Engineer: The target is flagellar protein FliT from Thalassomonas: MTTEPMQMSAPDLKQELLALIALSEEMLAIAQEEEIDVNLLAEKEQQRSAGVQHFFQAYDKSAYQTEKQLLSTLQQLDRQILTRCNEYKQTVADQLIGFKKNQKAVNAYKGK

The starting nanobody, numbered sequentially like the target: QVQLVESGGGLVQAGGSLRLSCAASGFTVSSNLMRWYRQAPGKEREWVAAIIGRSGSTYYADSVKGRFTISRDNAKNTVYLQMNSLKPEDTAVYYCNVLGPGGSYLGDQYWGQGTQVTVSA

A model of the two together, with the target as the first chain:
């Protein structure tokens, strides 16, 4: 009799990706405002970085490659957030401590 | 303070339709990831559908795709699950779920009490 949890299914993996996409959409909306609340954006990026780290600790490539579209969506959102932040930050780039951490997390995600 | 109240469950013959409602309070559905789950007797709770708060994008489990539609009415702060072409395999308690603002990793999850859907052959 198996008392261990069943192998994590595609719906569980999909749910973590949907949560990361929802967080990324919220971050993009913040980044698209005329005056970006950089502290709120940095707080959200810390949440997203933690979620990305958890995701790749929980699933290997054989598990997550079945969700190529969701991963592509997440990568596209990340690029859009970074593009908007770069456009905004002409004079404040070095003050966005979370931006450097965000770039490191994206590189670890291998969705450069 | 956060509450989710499901309704609209019932007994229906195979091939029939039901619409479930999830009335939310304590937060806005349009700013959060809202989901439907279900749990059949003796089985683990499984995800059914999701609607992403800001974009309104919808996602479905393969077993219900094409038959179920998740939607929302932001003015009523309510999420719906329209279930068409129901099968006996859809028999379950259906739960509404929300992740707190900012995603599942750092946000709390909240569940409703569930509503029973029974599909007779």
């Amino acid at each position: 009799m198996t008392t261990e949890p069943m192998q994590m299914s595609a719906p569980d993996l999909k749910q973590e990706l949907l949560a990361l996409i929802a967080l990324s959409e919220e971050m993009l909306a913040i980044a698209q405002e005329e005056e970006i609340d950089v502290n709120l954006l940095a707080e959200k990026e810390q949440q997203r970085s933690a979620g990305v780290q958890h995701f790749f600790q929980a699933y290997d490539k054989s598990a997550y490659q079945t969700e190529k579209q969701l991963l592509s969506t997440l990568q596209q959102l990340d690029r859009q957030i970074l593009t908007r932040c770069n456009e905004y930050k002409q004079t404040v780039a070095d003050q966005l401590i979370g931006f450097k951490k965000n770039q490191k997390a994206v590189n670890a995600y291998k969705g450069k | 303070q956060v509450q989710l109240v499901e309704s609209g469950g019932g007994l229906v013959q195979a091939g029939g339709s039901l619409r479930l409602s999830c009335a939310a309070s304590g937060f806005t559905v349009s700013s959060n990831l809202m989901r439907w789950y279900r749990q059949a007797p003796g089985k683990e709770r499984e995800w059914v559908a999701a609607i992403i708060g800001r974009s309104g994008s919808t996602y479905y489990a393969d077993s219900v795709k094409g038959r179920f539609t998740i939607s929302r009415d932001n003015a009523k702060n309510t999420v719906y699950l329209q279930m068409n072409s129901l099968k006996p395999e859809d028999t379950a308690v259906y739960y509404c779920n929300v992740l707190g603002p900012g995603g599942s990793y750092l946000g709390d999850q909240y569940w409703g009490q569930g509503t029973q859907v029974t599909v007779s052959a």

Analyst: All structures and binding effects here come from computation rather than measurement.

Engineer: The first round is L33V in the binder's CDR1, where leucine rests against target A19. Does it disrupt association?

Analyst: Yes, severely, in the prediction. No reliable binding arrangement emerges. The shorter, branched valine may fail to reach the target's helix.

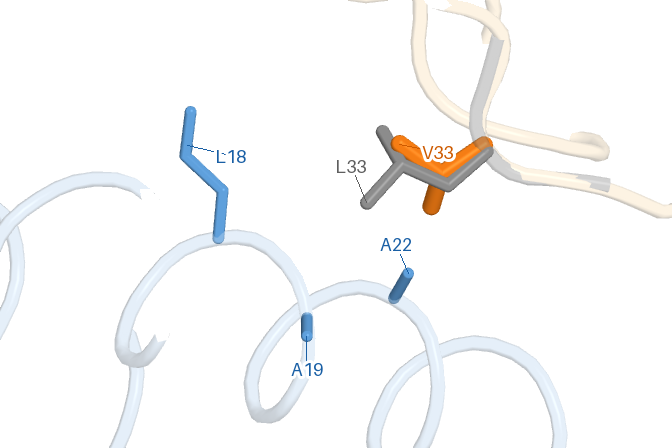
L33V overlaid on the parent's pose near target L18, A19 and A22, with the old side chain gray, the new orange and target residues blue. These views use one predicted model apiece and draw its polar contacts as dashes; the text goes by what most predictions agree on, which may be fewer bonds.

Engineer: In CDR2, S55 hydrogen-bonds to target E25 through both backbone and side chain. Is S55T worth pursuing?

Analyst: No, it is predicted to bind worse. Threonine keeps the side-chain bond but loses the backbone one, and the binder shifts. New contacts, including a salt bridge from binder R45 to target E4, apparently don't compensate.

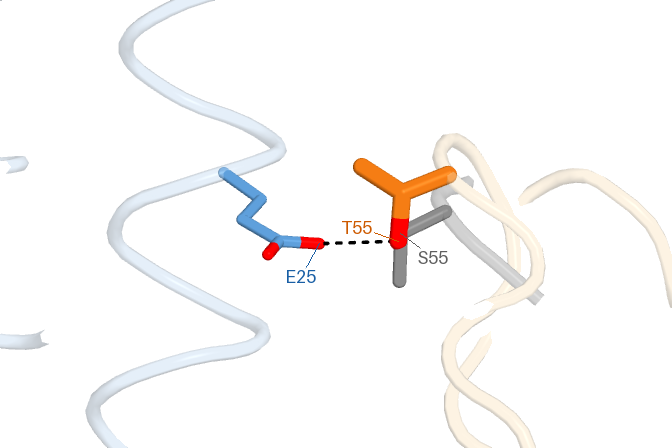
S55T beside target E25.

Engineer: Could R54I/G102R/D108E boost affinity? R54 in CDR2 lies against target E26, while the two CDR3 residues make no lasting contact.

Analyst: Yes, predicted binding improves, and this becomes the parent. I54 only grazes target E25 and A29, and R102 and E108 make no lasting contact either. The binder repositions and its Y105 gains a backbone hydrogen bond to target Q47. That may help, but no single swap can take the credit.

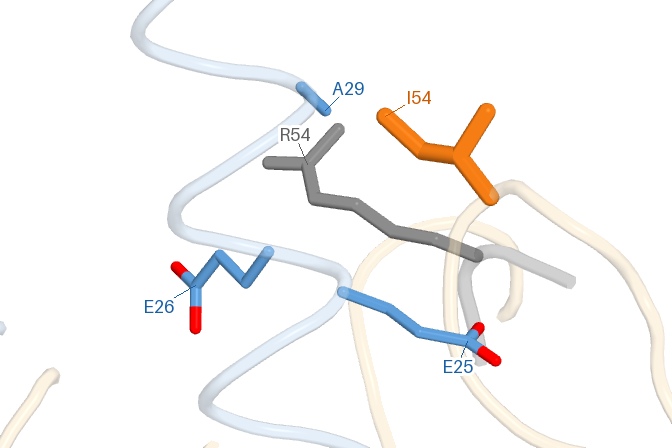
R54I near target E25, E26 and A29.

Engineer: G103 in CDR3 also makes a backbone hydrogen bond to target Q47. Is G103P likely to strengthen binding?

Analyst: No, the prediction is weaker binding. Proline meets target L20 and G51 instead, and binder Y105 leaves target A22, L23 and Q47 for G51 and H54. Proline's rigid backbone, lacking an amide hydrogen, probably redirects the loop.

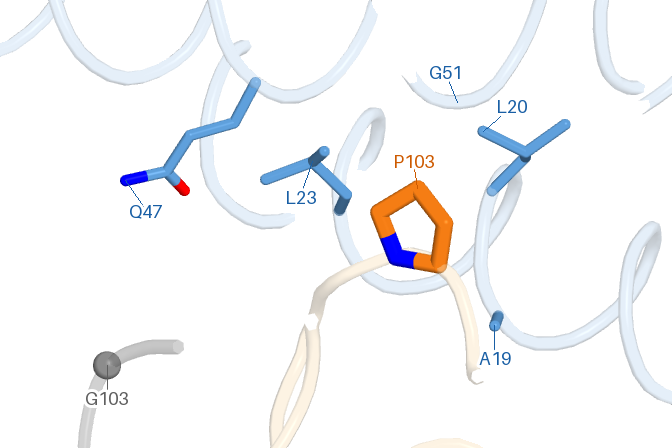
G103P near target L20, Q47 and G51, with the parent overlaid on the new pose.

Engineer: Does L33E/S55G/Y59M disrupt association? Binder L33 touches target L18 and A19, S55 bonds to E25, and Y59 in CDR2 covers L18 and L70.

Analyst: Yes, modelled binding falls sharply, with no convincing complex. Putting charge against a nonpolar patch, removing a hydroxyl and losing an aromatic ring could each contribute.

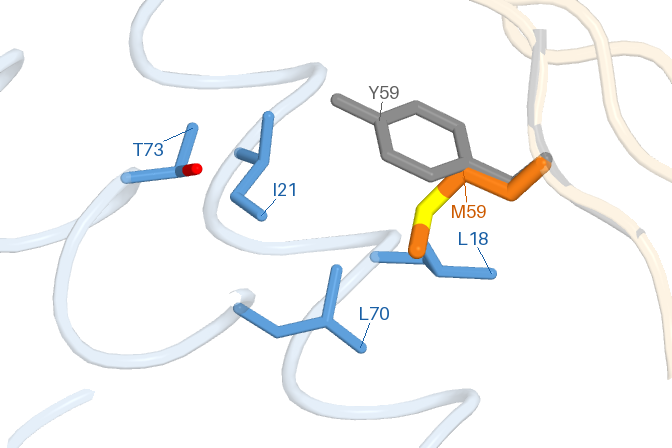
Y59M overlaid on the parent's pose near target L18 and L70.

Engineer: Is L33F alone worth pursuing, at that same contact with target L18 and A19?

Analyst: No, it is expected to bind worse. Phenylalanine keeps both contacts and adds target A22, so the contacts don't explain the loss. Since valine also loses, the site may suit leucine's particular size and shape.

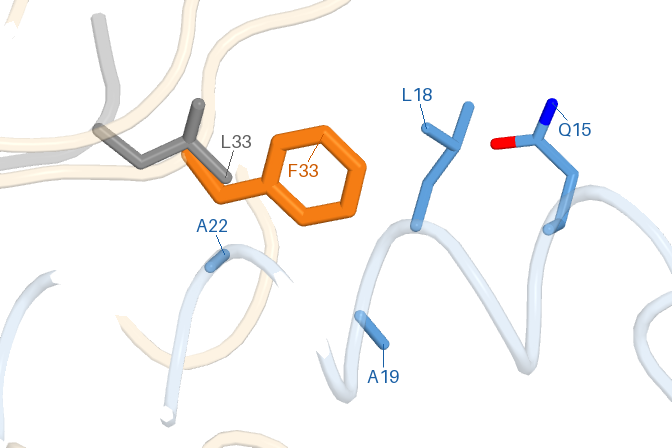
L33F among target Q15, L18, A19 and A22.

Engineer: Could A50L/I52N/Y105I boost affinity? In CDR2, A50 brushes target L18 and I52 sits against I21 and A22. Y105 lies over target A22 and L23 and bonds to Q47.

Analyst: No, predicted affinity drops steeply, and no placement is dependable. Crowding at 50, polarity at 52 and the missing ring at 105 are all possible causes.

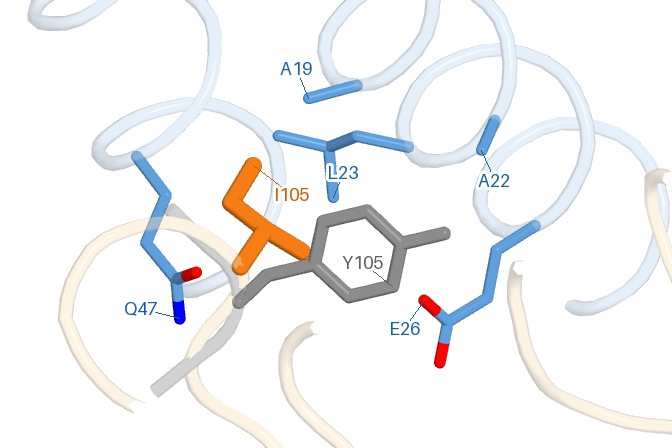
Y105I overlaid on the parent's pose near target A22, L23 and Q47.

Engineer: Is I52R likely to strengthen binding, replacing the isoleucine against target I21 and A22?

Analyst: No, it is predicted to weaken it greatly, leaving no trustworthy complex. Although acidic target E25 is nearby, a long, charged side chain probably fits this nonpolar spot poorly.

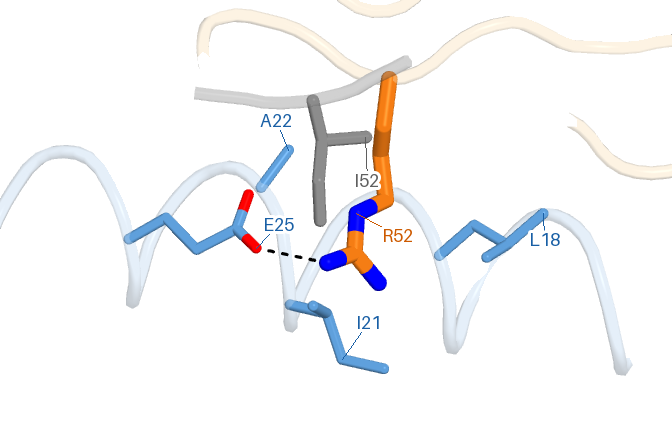
I52R near target I21, A22 and E25.

Engineer: Does I52D, the opposite charge against target I21 and A22, disrupt association?

Analyst: Yes, heavily, according to the model, which again finds no clear way to dock. Aspartate is costly to bury and may repel target E25. Both charges losing suggests that the position needs a hydrophobic residue.

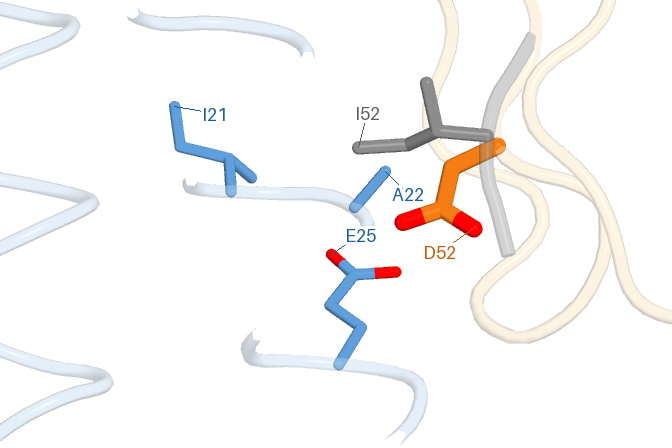
I52D overlaid on the parent's pose near target I21, A22 and E25.

Engineer: Binder R102 has no persistent target contact. Is reverting it with R102G worth pursuing?

Analyst: Not for binding, which is predicted to be about unchanged, so the parent keeps R102. Glycine makes no lasting contact either, though binder Y105 loses touch with target A22. The arginine probably contributed little to the earlier gain.

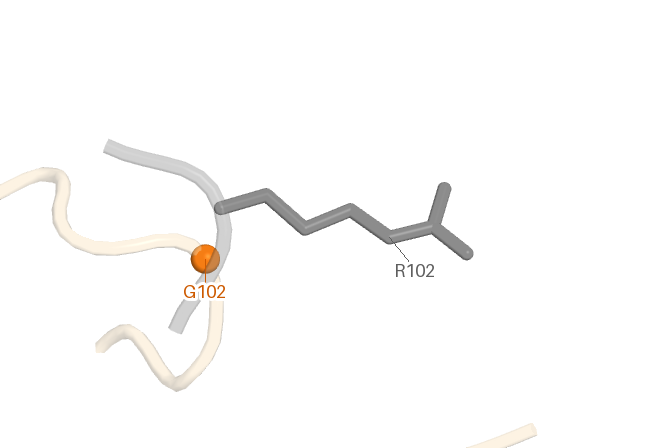
R102G, with no target residue close enough to draw.

Engineer: Could I52L boost affinity at the contact with target I21 and A22?

Analyst: Yes, computed binding improves, making this the new parent. Leucine rests against target A22 and E25, and binder I54 settles onto E25, although framework W47 loses target L18. Leucine stays hydrophobic but branches farther from the backbone, which may seat CDR2 better on the helix.

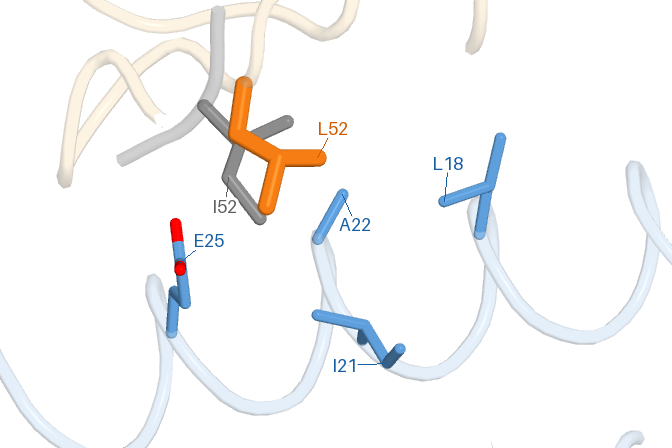
I52L near target I21, A22 and E25.

Engineer: Is L52V/I54R/R102G likely to strengthen binding? Binder L52 touches target A22 and E25, I54 touches E25, and R102 has no steady partner.

Analyst: No, predicted binding is much weaker. V52 keeps both contacts, R54 moves to target A29, and G102 remains unengaged. Backbone bonds from binder G103 to target K44 and Y105 to Q47 disappear. R102G was about neutral earlier, so the CDR2 swaps are the likelier cause.

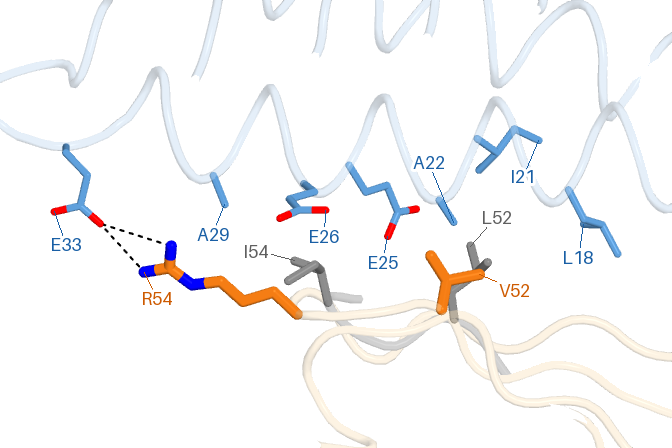
L52V and I54R near target A22, E25 and A29.

Engineer: Does R35E/Q109W/Y110H disrupt association? R35 in CDR1 hydrogen-bonds to target Q15. In CDR3, Q109 skims target E4 and Y110 has no stable contact.

Analyst: Yes, the predicted loss is large, and the binder finds no credible position. Charge reversal at 35 could remove the Q15 bond, but the CDR3 swaps may also matter.

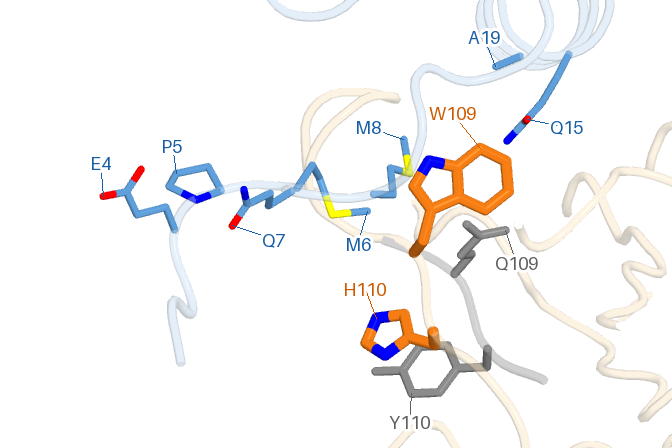
Q109W and Y110H near target E4, P5 and M6.

Engineer: Is L52V/I54R/E108D worth pursuing? Again L52 meets target A22 and E25 and I54 meets E25, while E108 has no regular partner.

Analyst: No, it is modelled to bind far worse. V52 holds only target A22, R54 touches A29 and makes a backbone bond to E25, and D108 stays unengaged. The binder shifts, losing its L33 contact with target A22 and its Y105 bond to Q47. This second loss with L52V/I54R implicates the pair without separating them.

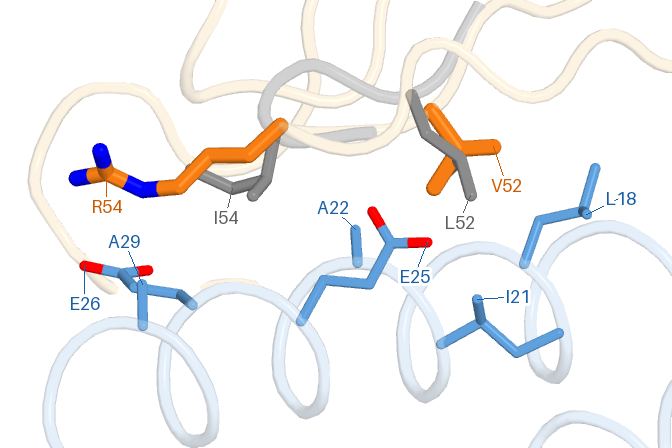
L52V and I54R near target A22, E25, E26 and A29.

Engineer: Could Y105E/E108Q/Y110P boost affinity? Binder Y105 covers target A22 and L23 and hydrogen-bonds to E26 and Q47. The other two make no sustained contact.

Analyst: No, expected affinity falls a long way, with no well-defined complex. Glutamate would replace a ring with negative charge near target E26, though proline could also distort CDR3.

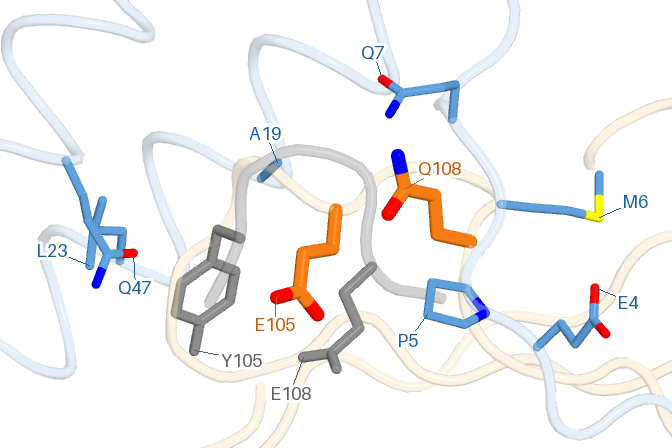
Y105E and E108Q overlaid on the parent's pose near target M6, L23 and Q47.

Engineer: Is L52N/G103Q/Y105L likely to strengthen binding? L52 touches target A22 and E25, G103's backbone bonds to K44 and Q47, and Y105 engages A22, L23, E26 and Q47.

Analyst: No, it is predicted to weaken it drastically, and the docking becomes uncertain. Asparagine adds polarity, glutamine may crowd the loop, and leucine lacks tyrosine's hydroxyl. Their shares can't be separated.

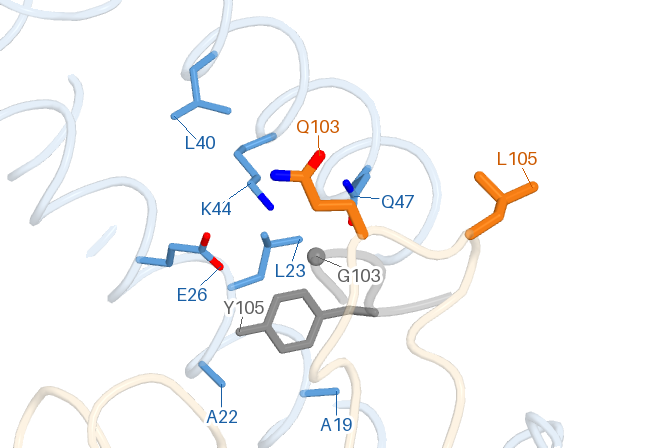
Y105L and G103Q overlaid on the parent's pose near target L23, E26, K44 and Q47.

Engineer: G107 in CDR3 lightly touches target P5 and M6. Does G107P disrupt association?

Analyst: Yes, predicted binding is weaker. Proline sits against target M6, but binder L33 loses A22, G103 loses its bond to Q47, and Y105 loses its bond to E26. Stiffening the loop probably displaces those contacts.

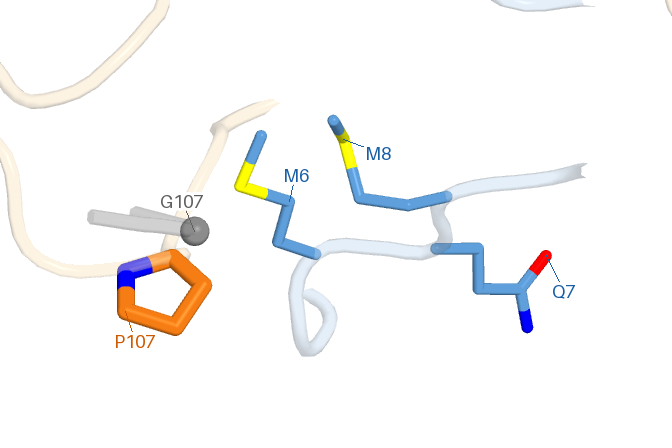
G107P near target M6, Q7 and M8.

Engineer: Which design is best overall?

Analyst: The parent carrying I52L/R54I/G102R/D108E. It is predicted to bind far better than the start, with moderate confidence in the modelled interface.

Its sequence is: QVQLVESGGGLVQAGGSLRLSCAASGFTVSSNLMRWYRQAPGKEREWVAAILGISGSTYYADSVKGRFTISRDNAKNTVYLQMNSLKPEDTAVYYCNVLGPRGSYLGEQYWGQGTQVTVSA

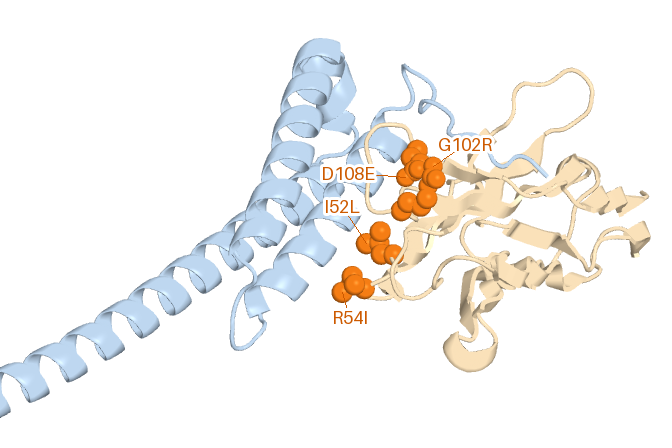
The whole final complex, with the target pale blue, the binder pale orange and side chains that differ from the start as orange spheres.

Engineer: What does this target want from a binder?

Analyst: The predictions favor well-fitted hydrophobic side chains along its helix: binder L33 against target L18 and A22, and L52 against A22 and E25. Serine at 55 suits hydrogen bonding to target E25. Isoleucine at 54 also looks favorable, though it was never changed alone.

In CDR3, they favor glycines at 103 and 107, with G103's backbone bonding to target K44 and Q47. Binder Y105 supplies a ring over target A22 and L23 and bonds to E26 and Q47. Binder R35 bonds to target Q15, and Y59 covers L18 and L70. Evidence for those three comes only from combined swaps. Binder W47 against target K14 and Q15, and L99 against A19, are untested, while 102 tolerates arginine or glycine.

The predictions argue against charge at 52, valine or phenylalanine at 33, threonine at 55, the L52V/I54R pair, and proline at 103 or 107.